The target is a peptidase S24/S26A/S26B/S26C domain-containing protein from Chelatococcaceae, possibly just one domain of it: MVLDPDMASEVVFVPLLEVIASAGPGIENSNPIAKDHLPFPRRWLEQLNLPVEFARFLDSRGDSMTETIKEDAICLSDIRWQRPRLDAIFVVVHNNDVRIKRIGRGMEGRVTLISDNPRYETETLTEPEARSLKIAGRVVWAGGRI

The starting design is a 77-residue minibinder: EKTLEDMIYRILIFDGDDDDDDDPDEYMKKVPRKLIELLKNNPGFSLSDVLYVLSPYMFSELFEMYKKYLIEFYKHQ

The predicted pose of the binder on its target:
């Protein structure tokens, strides 16, 4: 199928970020880089109230957010979110790892990282860990095979 | 005694009961506005100091947006 000009304006291309885990000393990458761009309907971004310049895709890794986000899902994030919001799902960078977690608040206002898969333990961050936490965006959509 | 890092951290992690978060453009400006007020109240720090402390907390795309707003707001104070 060949896209005509009107159909091309209805599709936007969103960066797909490469997630690079630190593998050893001398490899540190706390800022993922785009490895591709994926088409996405403009109207769907509008319904999510998400301008295209702030939209980023990320491949889901592992099963820590199952059944909310399935293994191998592609997640769409809104990178405008710079503060944690209770019970929302975020792309977080912690110790050079990019992860998808639900953020909560424990006792004394401590930041918690919650995996929706009950096989995983909730992580309560110490003050130094919370200071090194980087919130890269809020996950607002996920898609993949059933 | 609080440091610039502590003050910026508290601005970044604050999730108070704020009902005007529904406007994405205004949401994007809240942290930059609070950082400008921090600079006004602490004249020993510069905009460069704030930008240096901010950059580890966010990805480069968001940092560039915050930097844009900070420069704009700083010129208009």
């Amino acid at each position: 199928m060949v896209l005509d000009p009107d159909m091309a304006s209805e599709v936007v291309f969103v960066p797909l970020l490469e997630v690079i885990a630190s593998a050893g000393p001398g490899i540190e990458n706390s800022n993922p880089i785009a490895k591709d761009h994926l088409p996405f309907p403009r109207r769907w971004l509008e319904q999510l109230n998400l301008p295209v310049e702030f939209a980023r895709f990320l491949d889901s890794r592992g099963d820590s957010m199952t059944e909310t986000i399935k293994e191998d899902a592609i997640c769409l994030s809104d990178i405008r979110w710079q503060r944690p919001r209770l019970d929302a799902i975020f792309v977080v960078v912690h110790n050079n790892d990019v992860r998808i977690k639900r953020i909560g608040r424990g006792m004394e206002g401590r930041v918690t990282l919650i995996s929706d898969n009950p096989r995983y333990e909730t992580e309560t961050l110490t003050e130094p860990e919370a200071r090194s936490l980087k919130i890269a965006g809020r996950v607002v959509w996920a898609g993949g095979r059933i | 005694e609080k440091t610039l890092e502590d003050m910026i951290y508290r601005i970044l992690i604050f999730d108070g009961d704020d009902d005007d978060d529904d406007d994405p453009d205004e949401y994007m400006k809240k942290v930059p506005r609070k950082l400008i007020e921090l600079l006004k109240n602490n004249p020993g720090f510069s905009l460069s100091d704030v930008l240096y402390v901010l950059s580890p907390y966010m990805f480069s795309e968001l940092f560039e947006m915050y930097k844009k707003y900070l420069i704009e707001f700083y010129k208009h104070q």

Its first helix sets D6, Y9 and R10 against the target helix bearing E127, A130 and R131. Its second follows the target loop through R80, W81 and R83, and its fourth reaches target F54, R56 and I79. All structures and binding outcomes here are computed, not measured. Mutations are always in the binder, and the residues they contact are the target's.

Variant 1 combines Y9P, I13T, V31M and M58R. Y9 rests on target A130 and R131, V31 meets R83, and I13 and M58 graze P84 and K134. In which direction does this push binding?

Prediction: Downward, with no reliable pose. Proline may disrupt the first helix, though nothing isolates its effect.

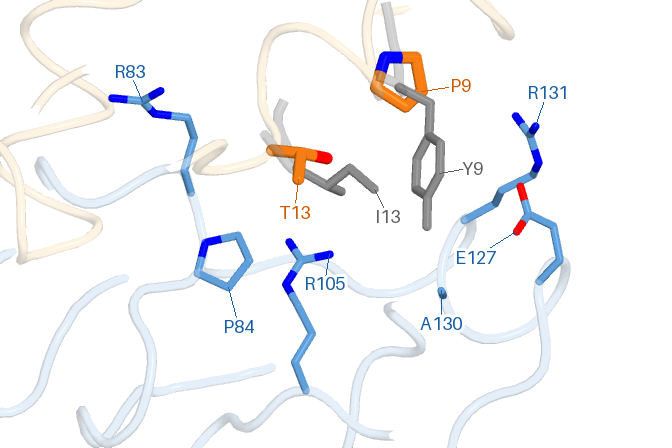
I13T and Y9P overlaid on the earlier pose near target P84, A130 and R131, with old side chains gray, new ones orange and target residues blue. These views use one predicted model apiece and draw its polar contacts as dashes; some don't hold up in repeat predictions, and the text doesn't count them.

Variant 2 carries D15N, S60M, E61Q and Y66L. D15 and S60 brush target R105 and N31, E61 pairs with R56 and touches I79, and Y66 has no lasting partner. Is this bad news for binding?

Prediction: Yes, binding suffers, and the pose is uncertain. Neutralizing E61 removes the charge for its salt bridge, one possible cause.

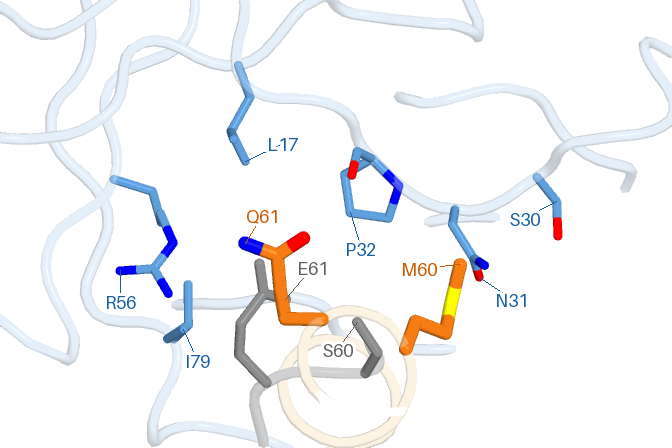
E61Q and S60M near target N31, R56 and I79.

Variant 3 is I13W alone, where the first helix's isoleucine just reaches target P84. Would it bind less well than the running best?

Prediction: No, about as well. Tryptophan covers P84 and L133 without evident benefit, and is not kept.

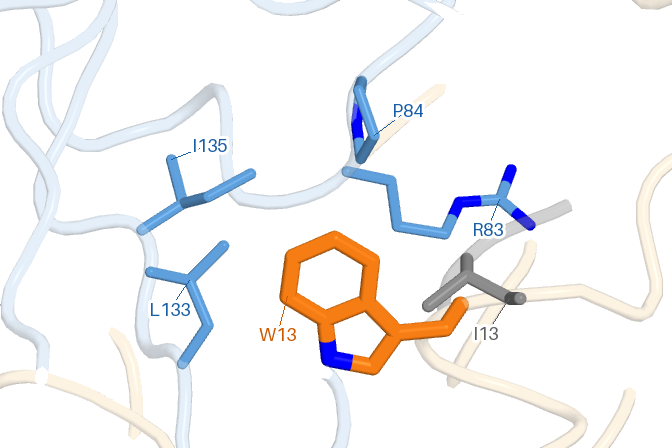
I13W beside target P84 and L133.

Variant 4 brings L12I, D21P and L62G. L12 skims target R83 and P84, loop residue D21 skims R85, and L62 leans on Q82. Which way does binding move?

Prediction: Sharply upward, making this the running best. I12 and P21 form backbone hydrogen bonds with R83 and R85, while G62 nearly releases Q82. Binder D20 gains a salt bridge to R83, and binder R10 leaves both E127 and the like-charged R131. The binder may settle better along the target loop, but the credit is shared.

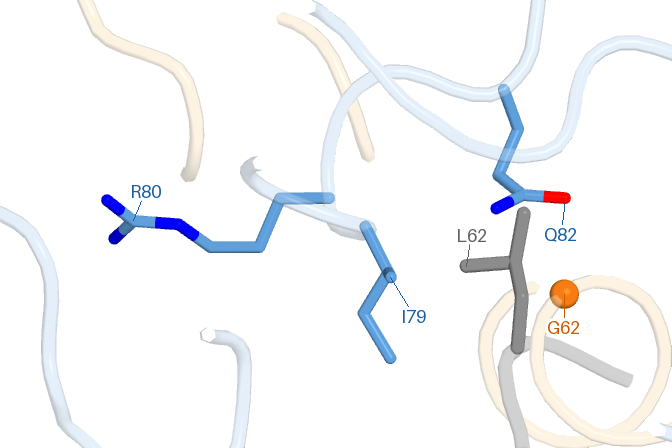
L62G near target I79, R80 and Q82.

Variant 5 is F59T, replacing a loop ring that lies across target V93, K134, I135 and A136. Does binding suffer?

Prediction: No, it rises, and T59 is carried forward. Threonine retains only A136, and binder S60 loses a hydrogen bond to N31. The contacts do not explain the gain; perhaps a small polar group suits this site better.

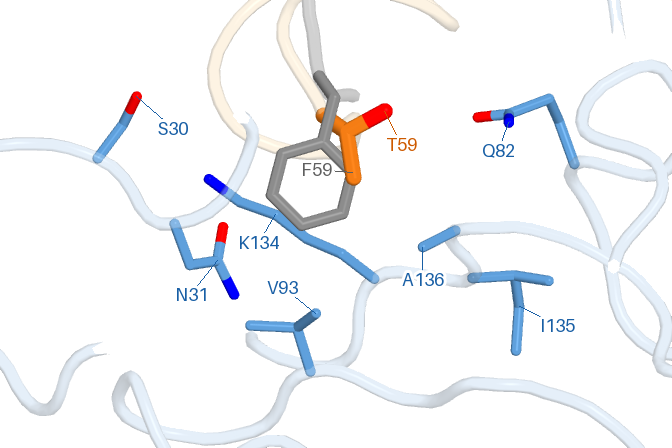
F59T near target V93, K134 and A136.

Variant 6 has I13F, D20E and M28Y. I13 now contacts target P84 and makes a backbone hydrogen bond with R105, D20 pairs with R83, and M28 touches R80. Would it bind less well?

Prediction: Yes, less well. F13 adds V111, A130 and L133, Y28 adds F54, and E20 keeps the salt bridge. However, binder I11 and I12 lose their backbone bonds to R83, which the extra packing may not repay.

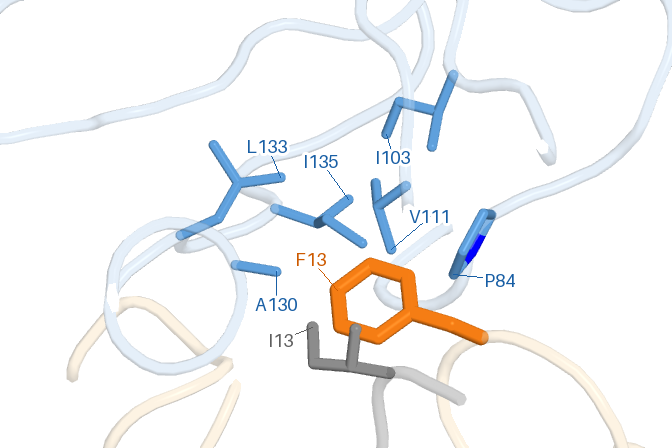
I13F among target P84, V111, A130 and L133.

Variant 7 joins Y9F, I11V, D22E and Y27E. Y9 lies along target E127, A130 and R131, I11 bonds to R83 through its backbone, D22 pairs with R85, and Y27 spans R80, W81 and R83. Where does binding go?

Prediction: It stays about level, and nothing is kept. E22 and E27 form salt bridges with R138 and R83, while F9 loses E127 and V11 loses R83. Gains and losses may cancel.

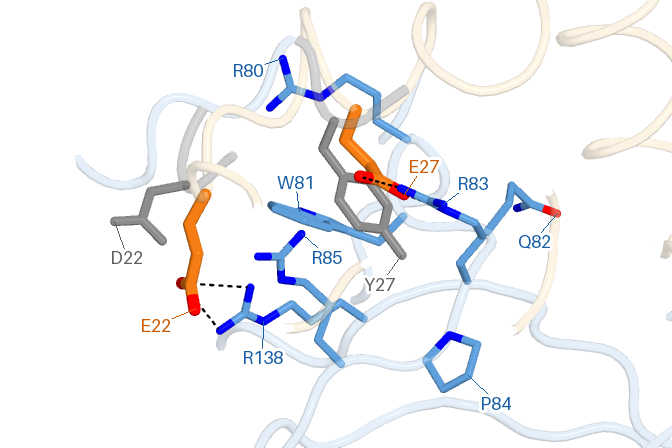
Y27E and D22E near target W81, R83 and R138.

Variant 8 combines I13W, G16A, Y27E and Y66H. I13 meets target P84 and R105, G16 grazes R83, Y27 spans R80, W81 and R83, and Y66 touches Q82. Is this bad news?

Prediction: No, binding rises, and all four mutations are kept. W13 nestles among P84, I103, V111, L133 and I135 and hydrogen-bonds to the A130 backbone. E27 pairs with R83, A16 brushes R105, and H66 retains Q82. Filling the hydrophobic pocket plausibly helps, but I13W alone was neutral earlier, so any benefit seems to depend on context.

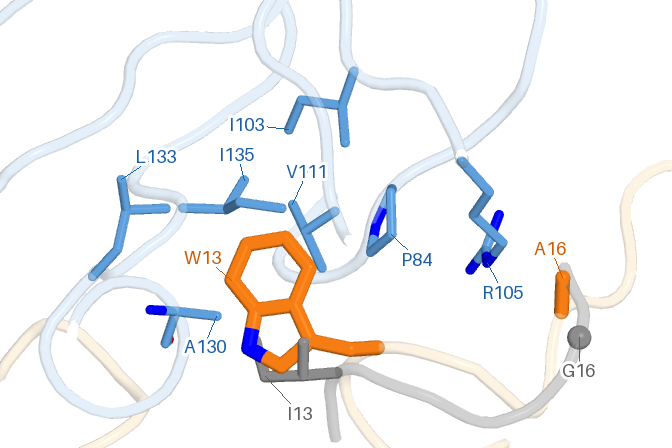
I13W and G16A near target I103, R105, V111 and L133.

Variant 9 makes I12N, D22W, P24L and E61Q. I12 now only skims target R83 and P84, D22 and E61 pair with R138 and R56, and P24 sits against R80 and W81. Would it bind less well?

Prediction: Yes, far less well, and no convincing pose emerges. Removing two acids that face arginines is a plausible cause.

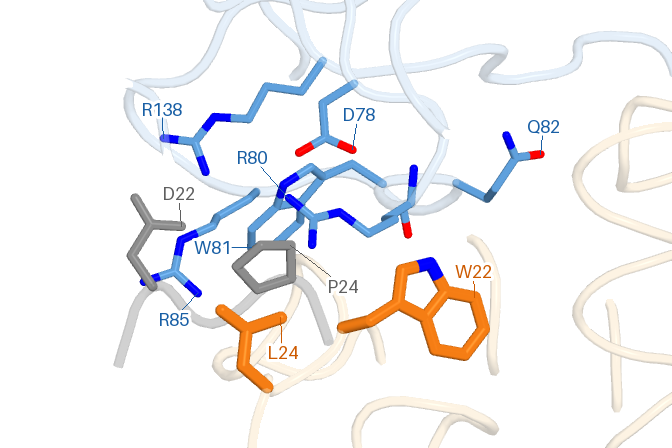
D22W and P24L overlaid on the earlier pose near target R80, W81 and R138.

Variant 10 is D23S, at a loop residue in only glancing contact with target W81. In which direction does it push binding?

Prediction: Steeply downward. Serine finds no stable partner, the binder shifts, and its F14 leaves R105 and V111. Direct contacts cannot explain so large an effect; the aspartate may shape the loop or supply charge near the target's arginines.

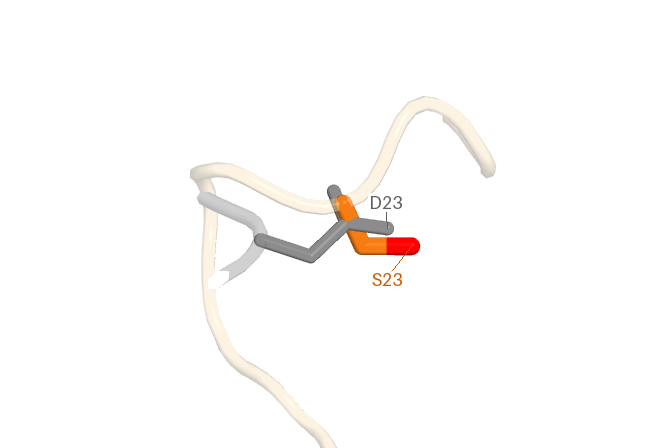
D23S, with no target residue close enough to draw.

Variant 11 carries F14E, D20W, M28W and H66L. F14 covers target R105, G109 and V111, D20 has a backbone bond with R85, M28 touches F54 and R80, and H66 touches Q82. Does binding suffer?

Prediction: Yes, badly. W20 reaches R83 and W28 reaches R80 and Q82, but E14 and L66 lose contact, and binder W13 loses I103 and its A130 bond. A charge at position 14 probably suits this largely nonpolar patch poorly.

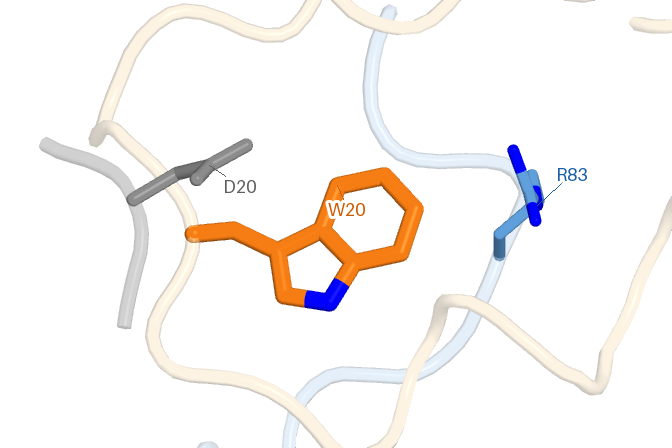
D20W beside target R83.

Variant 12 has I12R, D18N, D22S and P24Q. I12 brushes target R83 and P84, D18 bonds to the L86 backbone, D22 pairs with R138, and P24 meets R80 and W81. Would it bind less well?

Prediction: Yes, much less well. R12 bonds to the backbone at Q82 and L133, but the other three disengage and the pose moves. Losing two acids and adding a positive charge likely works against this arginine-rich surface.

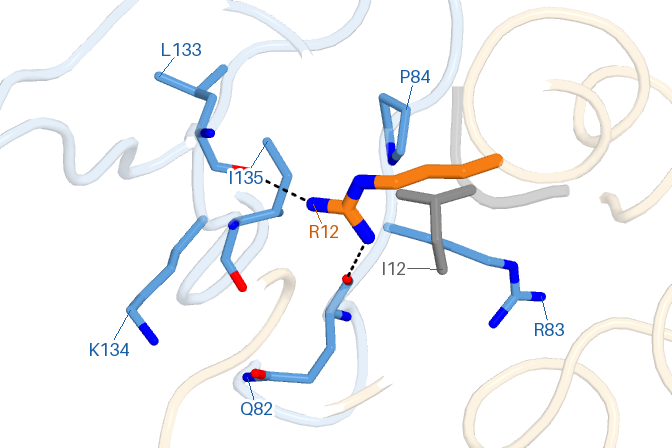
I12R near target Q82, P84 and L133.

Variant 13 brings D18E, D23L and D25E. D18 holds target L86, D23 grazes W81, and D25 pairs with R80. Which way does binding move?

Prediction: Far downward. The binder repositions, the L86 bond and R80 salt bridge vanish, and all three replacements make only faint contact. Losing D23 could suffice, though glutamate's extra length may also matter.

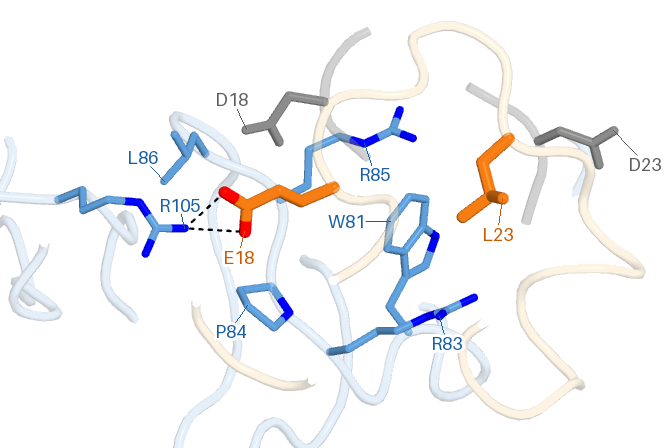
D18E and D23L near target W81, R85 and L86.

Variant 14 combines Y9M, D23F and Y57V. Y9 lies along target E127, A130 and R131, D23 skims W81, and Y57 rests on R131. Is this bad news?

Prediction: Yes, binding falls steeply. M9 keeps only R131, V57 makes weak contacts, and F23 has no steady partner. Reduced cover of the target helix may compound the loss of D23.

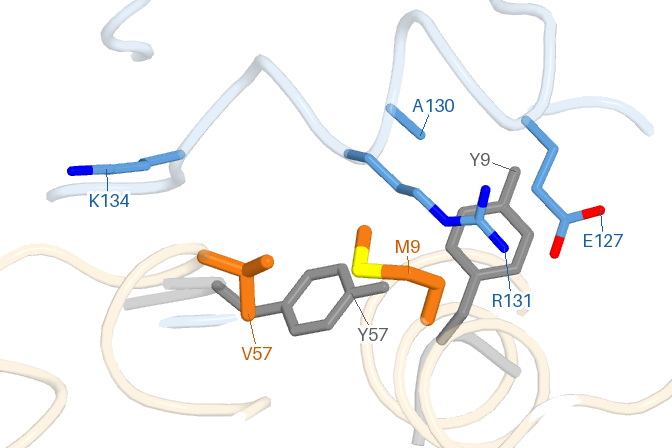
Y9M and Y57V near target A130 and R131.

Variant 15 makes D20E, S60Y, E61P and M65L. D20 bonds with target R85, S60 now bonds with N31, E61 pairs with R56, and M65 touches F54 and I79. Would it bind less well?

Prediction: Yes, less well. E20 and L65 keep their partners, and Y60 spreads over N29, S30 and N31. P61 gives up the salt bridge and may strain the fourth helix.

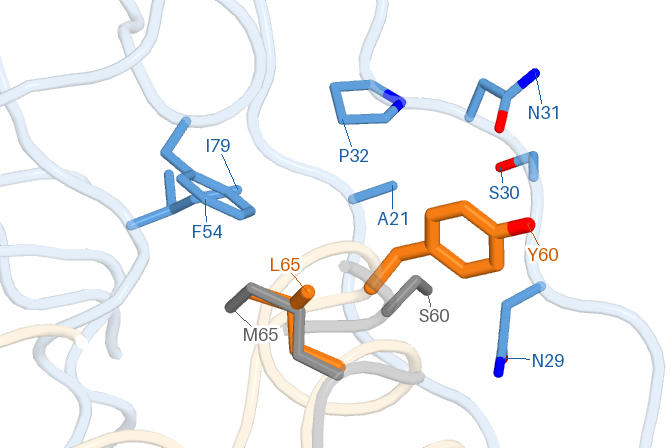
S60Y and M65L near target N31, F54 and I79.

Variant 16 is Y9F, removing the hydroxyl from the ring against target E127, A130 and R131. Where does binding go?

Prediction: Essentially nowhere, so Y9 stays. Phenylalanine keeps all three partners, suggesting the hydroxyl is dispensable.

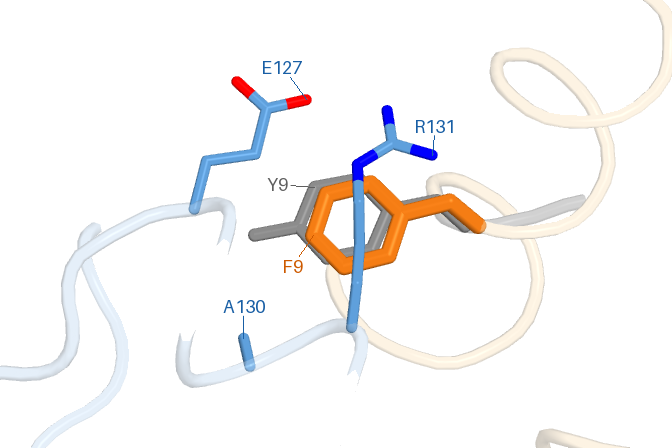
Y9F against target E127, A130 and R131.

The best design overall is variant 8, carrying L12I, I13W, G16A, D21P, Y27E, F59T, L62G and Y66H. It has a confidently modelled interface and is predicted to bind far better than the start: EKTLEDMIYRIIWFDADDDDPDDPDEEMKKVPRKLIELLKNNPGFSLSDVLYVLSPYMTSEGFEMHKKYLIEFYKHQ

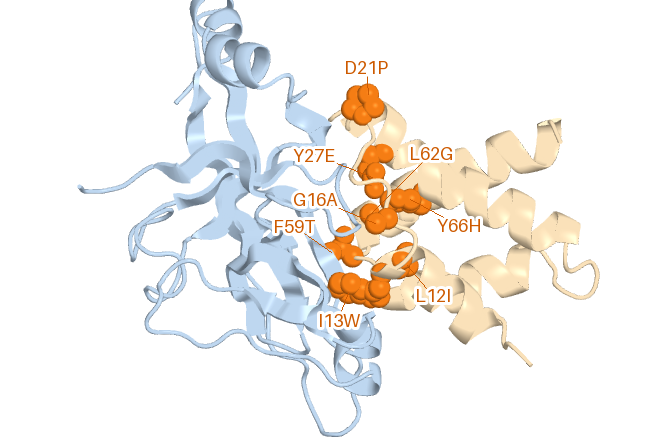
The final complex, with the target pale blue, the binder pale orange and the changed side chains as orange spheres.

The predictions favor a binder that combines hydrophobic packing with well-placed acids. Binder W13 fills the pocket around target I103, V111 and L133, F14 covers its edge, and either tyrosine or phenylalanine at position 9 suits the target helix. At 59, threonine beats phenylalanine. Binder D17 and E27 meet target R83, D22 meets R138, D25 meets R80, and E61 meets R56, while D18 holds L86.

Above all, the predictions favor keeping D23: it hardly contacts the target, yet every variant replacing it fares far worse. With less certainty, since these changes came in groups, they argue against removing acids at 18, 22 or 61, putting a charge at 14, or placing proline at helical positions 9 or 61.